# Nanobody substitutions against an anti-sigma factor antagonist

An arginine in a loop of the target, the anti-sigma factor antagonist from Sphingomonadales, rested against two framework phenylalanines of the starting nanobody. The rest of the site was largely helical, with leucines and valines interspersed among polar and charged residues.

Target sequence: MTASGPDDDIALIDVDVDRLDAAAAPALKARLQARLDGSARKILLNLERVSFMDSTGLGVLVSLIKMLGKDGAIAVTGVQPPVRRLFELTRLDTVFRMASGIEEGKAALRG

Starting nanobody (VHH) sequence: DVQLVESGGGLVQPGGSLRLSCAASGFTFPIEAQSWFRQAPGKEREFIGAIFVEDGIEYYADSEKGRFTISRDNSKNTLYLQMNSLRPEDTAVYYCAALTDTDSERGEYEEYWGQGTLVTVSS

Predicted starting complex, target first:
């Protein structure tokens, strides 16, 4: 972990795919695991590029809840309407801290 | 066709326990997630918790204070809600819901609801 200041334990993950599906899910899961191995306990996911998510992609995000446990926190930003609908249907919008941008997401994770 | 049928509701004294069931049938697409909600008279429908079927991961609304446990028997396609230490304010109609992925290429999801089962907690 090379962070400094109040954001030292926040891992920013830019999810740089248009579709978070079975093709993309393993790589994202590996990136998340690597950040957790590096002691990150707060995850900010930037989903601004993601226009589609299926159950495989959702499964990775759900597994993150388990990997972090009660000591962690998850914020998301850049959530496009199709993905927001899925978050609302599963109520993950009540588990993940929803933010309008990276700075708001970081602020939500500090509190 | 597609059905979610809750059962196990009834009258229980404060401090008691109930186990609710939600039997799913007729689904032609895999159920991705199931959840429990409740609605007390004059209140908005309230999320209790959910389980993601493939991973078996559960999560709960903070308001439940650890008294409720969600589980699922995948072989019977049945969701359960174990409620302990019941209080009069738990009186509500309890609903299960199911989410399916009907077109994984287009990200189309369908949400299904049961008709509910009434739980009354009263002396």
């Amino acid at each position: 972990m090379t962070a400094s200041g109040p954001d030292d334990d926040i891992a920013l993950i830019d999810v740089d795919v248009d579709r978070l599906d079975a093709a993309a899910a393993p790589a994202l899961k590996a990136r998340l695991q690597a950040r957790l191995d590096g002691s990150a306990r707060k995850i900010l996911l930037n989903l601004e590029r993601v226009s589609f998510m299926d159950s495989t992609g959702l499964g990775v995000l759900v597994s993150l809840i388990k990997m972090l446990g009660k000591d962690g926190a998850i914020a998301v930003t850049g959530v496009q309407p199709p993905v927001r609908r899925l978050f609302e249907l599963t109520r993950l919008d009540t588990v993940f801290r929803m933010a309008s941008g990276i700075e708001e997401g970081k602020a939500a994770l500090r509190g | 066709d597609v059905q979610l049928v809750e059962s196990g509701g009834g009258l229980v004294q404060p401090g008691g326990s109930l186990r609710l069931s939600c039997a799913a049938s007729g689904f032609t697409f895999p159920i991705e997630a199931q959840s429990w909600f409740r609605q007390a008279p004059g209140k908005e429908r309230e999320f209790i918790g959910a389980i993601f079927v493939e991973d078996g991961i559960e999560y709960y609304a903070d308001s439940e204070k650890g008294r409720f446990t969600i589980s699922r028997d995948n072989s019977k396609n049945t969701l359960y809600l174990q409620m302990n230490s019941l209080r009069p304010e738990d009186t509500a109609v309890y609903y299960c819901a199911a989410l399916t992925d009907t077109d994984s290429e287009r990200g189309e999801y369908e949400e299904y609801w049961g008709q509910g089962t009434l739980v009354t907690v009263s002396s």

Every structure and every effect on binding described here was computed, and none was measured.

In the starting complex, the binder's F37 and F47 flanked that arginine, target R91. CDR1 reached target S55, CDR2 covered the helix from L58 to K66 along with T90 and L92, and CDR3 met R19, M53, R85, L86 and L89. Each design was made from the incumbent, the best design up to that point, and compared with it.

## CDR2 beside target K66

The first design carried I57L in CDR2, where the isoleucine had lain against target V62, S63 and K66. The substitution was computed to be favorable, and this design became the incumbent. The leucine touched target G59, V62 and K66, and the neighboring binder residue E58 gained a backbone hydrogen bond to K66, although binder Y109 lost its hydrogen bond to the backbone of target M53. Moving the side chain's branch point away from the backbone may have let this stretch of CDR2 settle better against the helix.

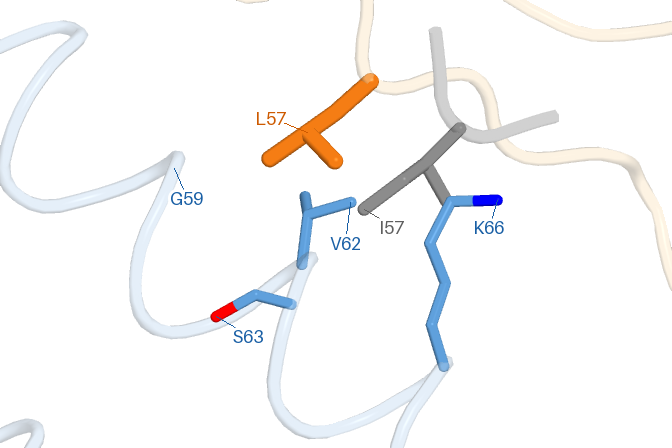
I57L is shown with target G59, V62, S63 and K66, with the old side chain in gray, the new one in orange and the target residues in blue. Each close-up shows one of several predicted models, with close polar atoms joined by dashes; the text follows the consensus of the predictions, so the two can differ.

E58W replaced the adjacent CDR2 glutamate, which held target K66 through both a salt bridge and the backbone hydrogen bond. The design came out behind in the prediction. Tryptophan preserved the backbone bond but had no charge to pair with the lysine, so the missing salt bridge was the likely cost.

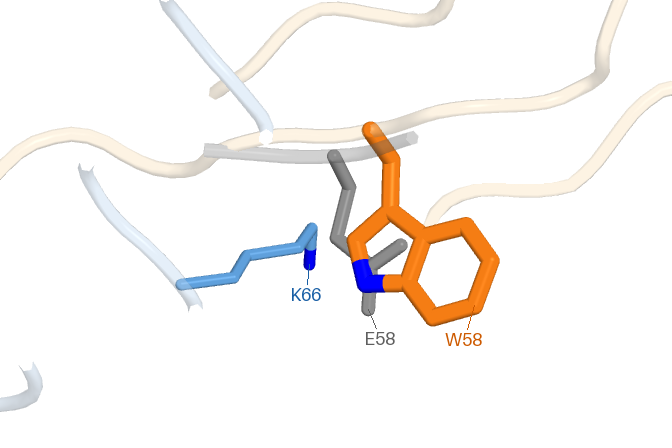
E58W is shown beside target K66.

## The CDRs and the helical face

Q34M changed a CDR1 glutamine that had no consistent contact with the target. Predicted binding was essentially unchanged, and the glutamine stayed. Methionine found no lasting partner either, and a new contact between binder F52 and target G59 brought no evident benefit.

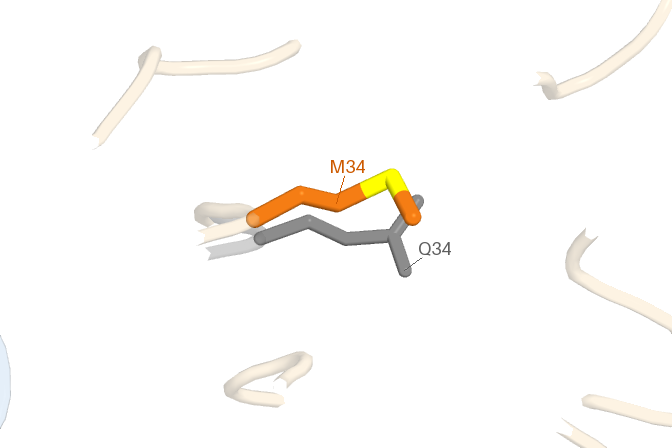
Q34M is shown alone, with no target residue near enough to draw.

In CDR2, F52W enlarged a phenylalanine that sat against target L58 and V62. The modelled interface deteriorated. Tryptophan kept both contacts and extended to target S55 and T90, while binder L57 traded target G59 for S63 and binder Y59 reached target I65. These shifts suggested that the larger ring could be housed only by nudging its neighbors into a poorer fit.

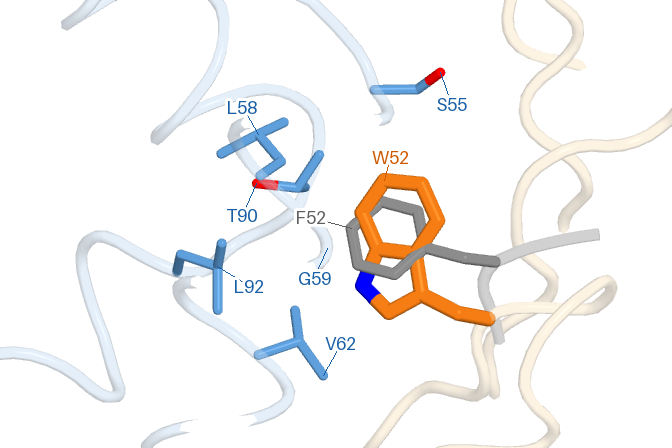
F52W is shown among target S55, L58, G59, V62, T90 and L92.

The next design, Y109I, altered a CDR3 tyrosine that leaned on target L86. It was expected to reduce affinity. Isoleucine touched both L86 and L89, and binder Y59 and L99 each picked up target T90, so the contacts alone did not explain the loss. Possibly a flat aromatic ring suited this surface better than a short, branched chain.

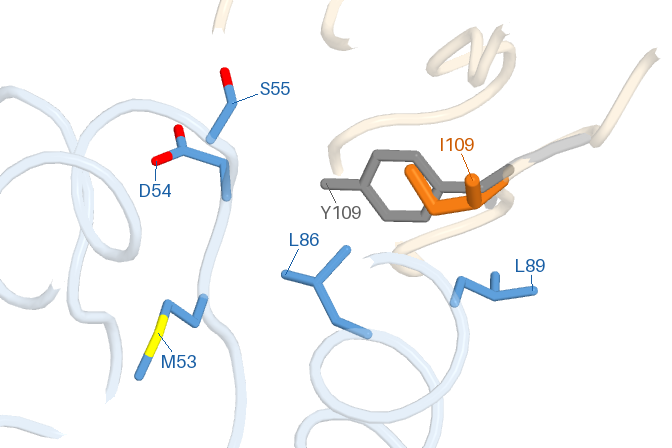
Y109I is shown with target M53, D54, S55, L86 and L89.

L57A shortened the CDR2 leucine that spanned target G59, V62 and K66. This substitution was computed to be unfavorable. Alanine reached only V62, and binder E58 lost both its salt bridge and its backbone hydrogen bond to K66, while binder F52 gained target G59. Taken with I57L, the result suggested that leucine both covered the helix and helped position the glutamate next to it.

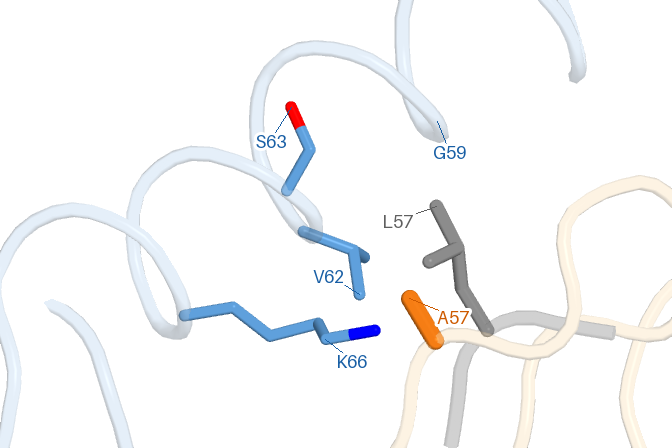
L57A is shown against target G59, V62, S63 and K66.

In CDR3, L99F put an aromatic ring in place of a leucine that touched target L89. The design fell behind the incumbent in the prediction. Phenylalanine contacted target L86, L89 and T90, and binder F52 again gained target G59. The wider contact did not account for the result, though the rigid ring may have crowded a space that leucine filled comfortably.

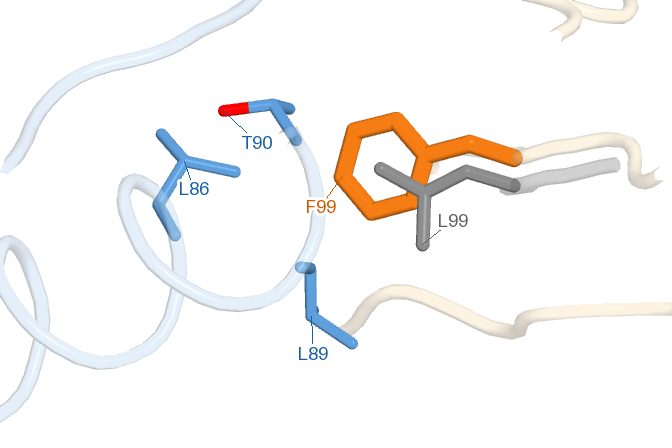
L99F is shown with target L86, L89 and T90.

## The rim of the site

D55L exchanged a CDR2 aspartate that only grazed target G59. The change was computed to be neutral and was not kept. Leucine merely brushed target S55 and G59, so the position probably lay too far out for a hydrophobic side chain to bury much surface.

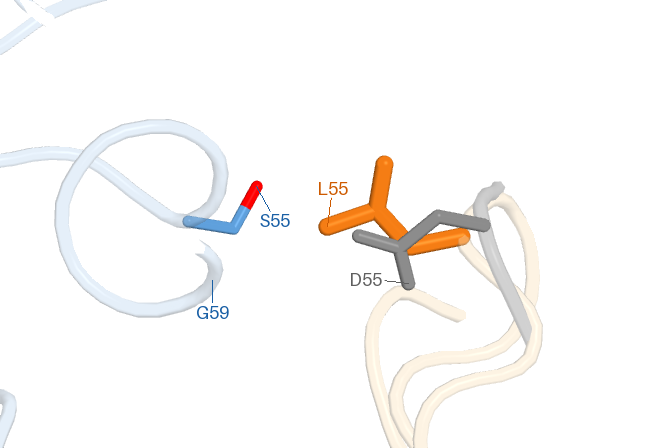
D55L is shown near target S55 and G59.

E58Y placed a tyrosine where the CDR2 glutamate made its salt bridge and backbone hydrogen bond with target K66. It was expected to reduce affinity. Tyrosine held no stable contact with the target, although binder F52 gained target G59. Both aromatic replacements had removed the charge pair and fared worse, whether or not the backbone bond survived, which pointed to the carboxylate as the useful feature.

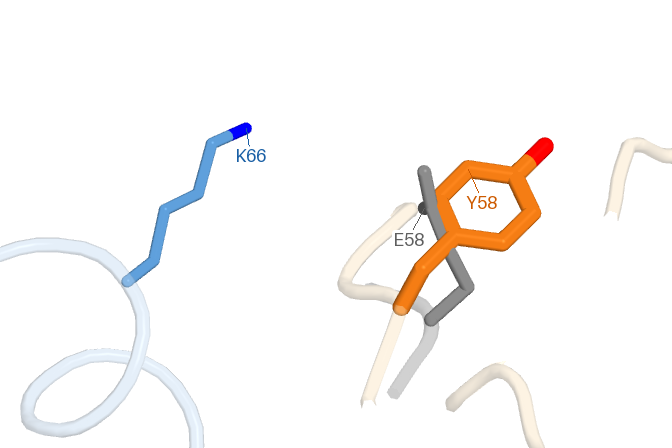
E58Y is shown next to target K66.

G107L added a side chain to a CDR3 glycine that scarcely reached the target's F52. The design came out level with the incumbent in the prediction, and glycine was retained. Leucine lay against target F52 and P82, and binder E105 also met target F52. Any gain from this packing may have been offset by the loss of glycine's backbone freedom.

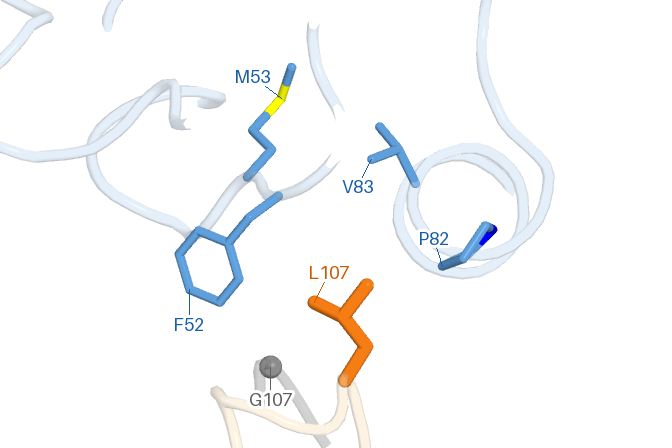
G107L is shown with target F52, M53, P82 and V83.

## The surface around target L89 and T90

Y59W replaced a CDR2 tyrosine that rested on target V62 and L92 and formed a hydrogen bond to the backbone of T90. The modelled interface was about as good as before, so the incumbent stood. Tryptophan kept all of these interactions and added packing against T90, while binder F52 lost target V62. Like tyrosine, tryptophan combines an aromatic face with a hydrogen bond donor, which probably let it do the same job.

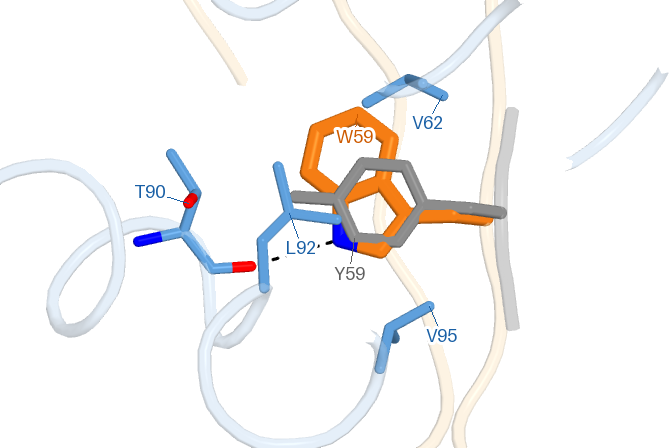
Y59W is shown among target V62, T90, L92 and V95.

L99R introduced a positive charge at the CDR3 leucine that met target L89. The substitution was computed to be unfavorable. The nanobody adopted a different pose, in which arginine lay along target R85 and formed a salt bridge with E88. That pairing apparently did not make up for the original arrangement. With phenylalanine also behind, the position seemed to prefer a nonpolar side chain of moderate size.

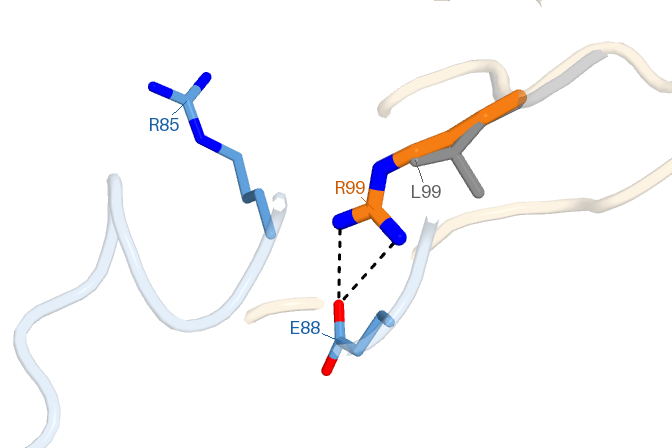
L99R is shown with target R85 and E88, with the old binder laid onto the new pose.

Y59A cut back to a methyl group the CDR2 tyrosine that linked target V62, L92 and the T90 backbone. The design came out far behind in the prediction. The nanobody could no longer be placed reliably on the target, so no new contacts could be assigned. Given that tryptophan had been tolerated, a large ring with a hydrogen bond donor probably anchored the complex here, although these designs did not separate the ring's contribution from the bond's.

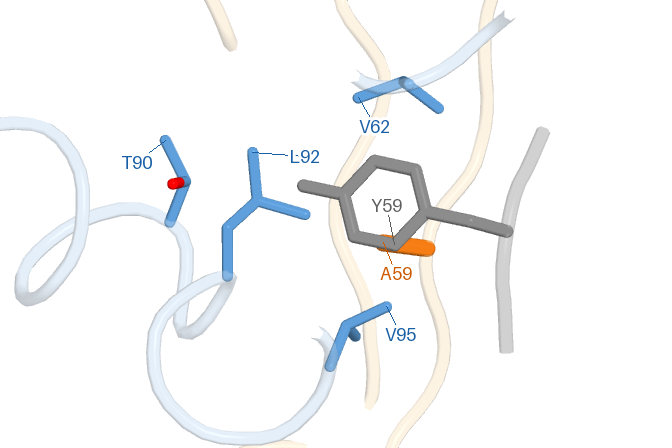
Y59A is shown with target V62, T90, L92 and V95.

## The helix around target S55 and L58

F52L substituted the binder's CDR2 phenylalanine, which contacted target L58 and V62. The modelled interface improved, and the design, now I57L+F52L, became the incumbent. Leucine touched the same two residues, so the gain did not come from new partners. Since tryptophan had done worse than phenylalanine, a smaller and more adaptable side chain may simply have fitted the helix better.

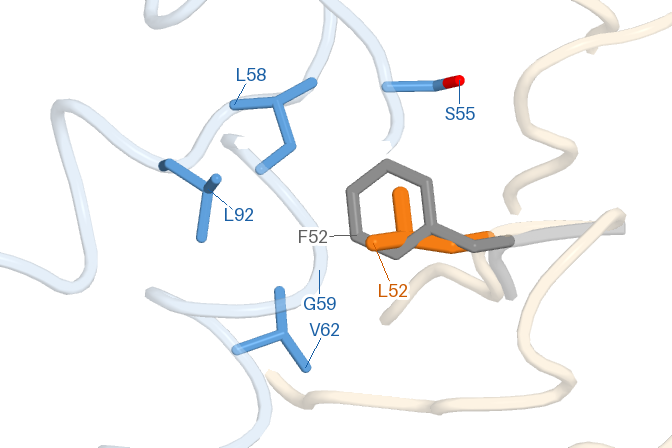
F52L is shown among target S55, L58, G59, V62 and L92.

In CDR1, E32V replaced a glutamate that formed a hydrogen bond with target S55. The substitution was expected to enhance affinity and was carried forward into a new incumbent. Valine gave up the hydrogen bond and only skimmed target S55 and L58, so direct contacts offered little explanation. One possibility was that stripping water from the glutamate's charge, close to a nonpolar patch, had cost more than its hydrogen bond returned.

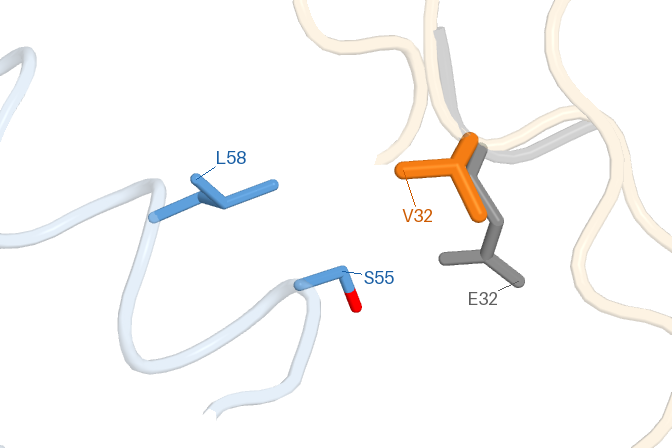
E32V is shown near target S55 and L58.

L52P changed the CDR2 leucine that now sat against target L58 and V62. It was computed to be unfavorable, and leucine remained. Proline touched target L58, G59 and V62, and binder V32, V53 and E54 gained backbone hydrogen bonds to target S55. However, binder L57 lost target V62 and binder Y109 lost target L89. Proline's constrained backbone may have reshaped the loop, gaining polar contacts at the expense of more useful hydrophobic packing.

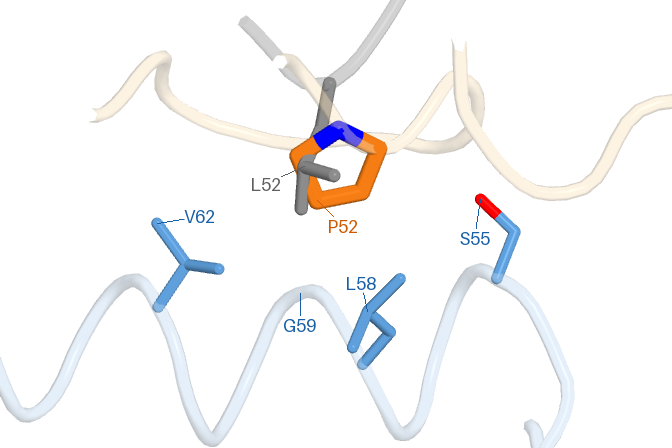
L52P is shown with target S55, L58, G59 and V62.

## The whole interface

The best design overall was E32V+F52L+I57L. It came out far ahead of the starting nanobody in the prediction, and its interface was modelled with confidence.

Final sequence: DVQLVESGGGLVQPGGSLRLSCAASGFTFPIVAQSWFRQAPGKEREFIGAILVEDGLEYYADSEKGRFTISRDNSKNTLYLQMNSLRPEDTAVYYCAALTDTDSERGEYEEYWGQGTLVTVSS

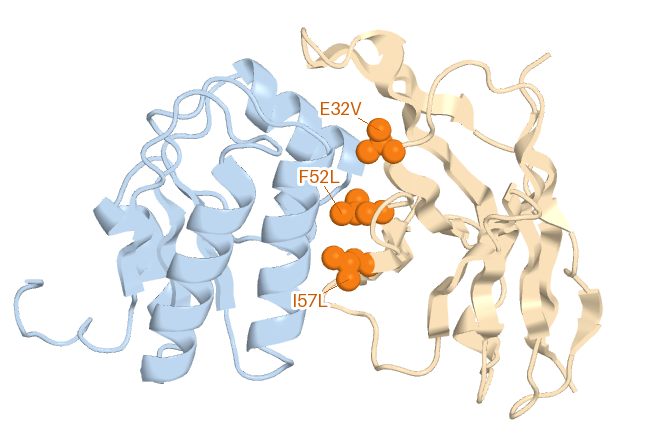
The whole final complex is shown with the target in pale blue, the binder in pale orange and the side chains that differ from the start as orange spheres.

The predictions favored a binder whose CDR2 covered the nonpolar surface around target V62. Binder position 59 needed a large aromatic side chain, tyrosine or tryptophan, lying against target V62 and L92 and donating a hydrogen bond to the T90 backbone. Leucine was the best residue tried at binder positions 52 and 57, along the target helix from L58 to K66. Glutamate was preferred at position 58, where it paired with target K66, whereas valine did better than glutamate at position 32 in CDR1.

In CDR3, the predictions favored keeping L99 against target L89, and keeping Y109, which in the final complex touched target L86 and L89 and again bonded to the M53 backbone. Binder F37 and F47 still lay against target R91, and binder E111 formed a salt bridge with it, but these positions were never varied.

The changes to avoid, by the same predictions, were shrinking binder position 57 or 59 to alanine, trading the charge at 58 for an aromatic ring, and placing tryptophan or proline at 52, phenylalanine or arginine at 99, or isoleucine at 109. Hydrophobic substitutions at positions 34, 55 and 107 brought no computed benefit. On this target, side chains of suitable size and shape were expected to do more for affinity than ones that simply touched more residues.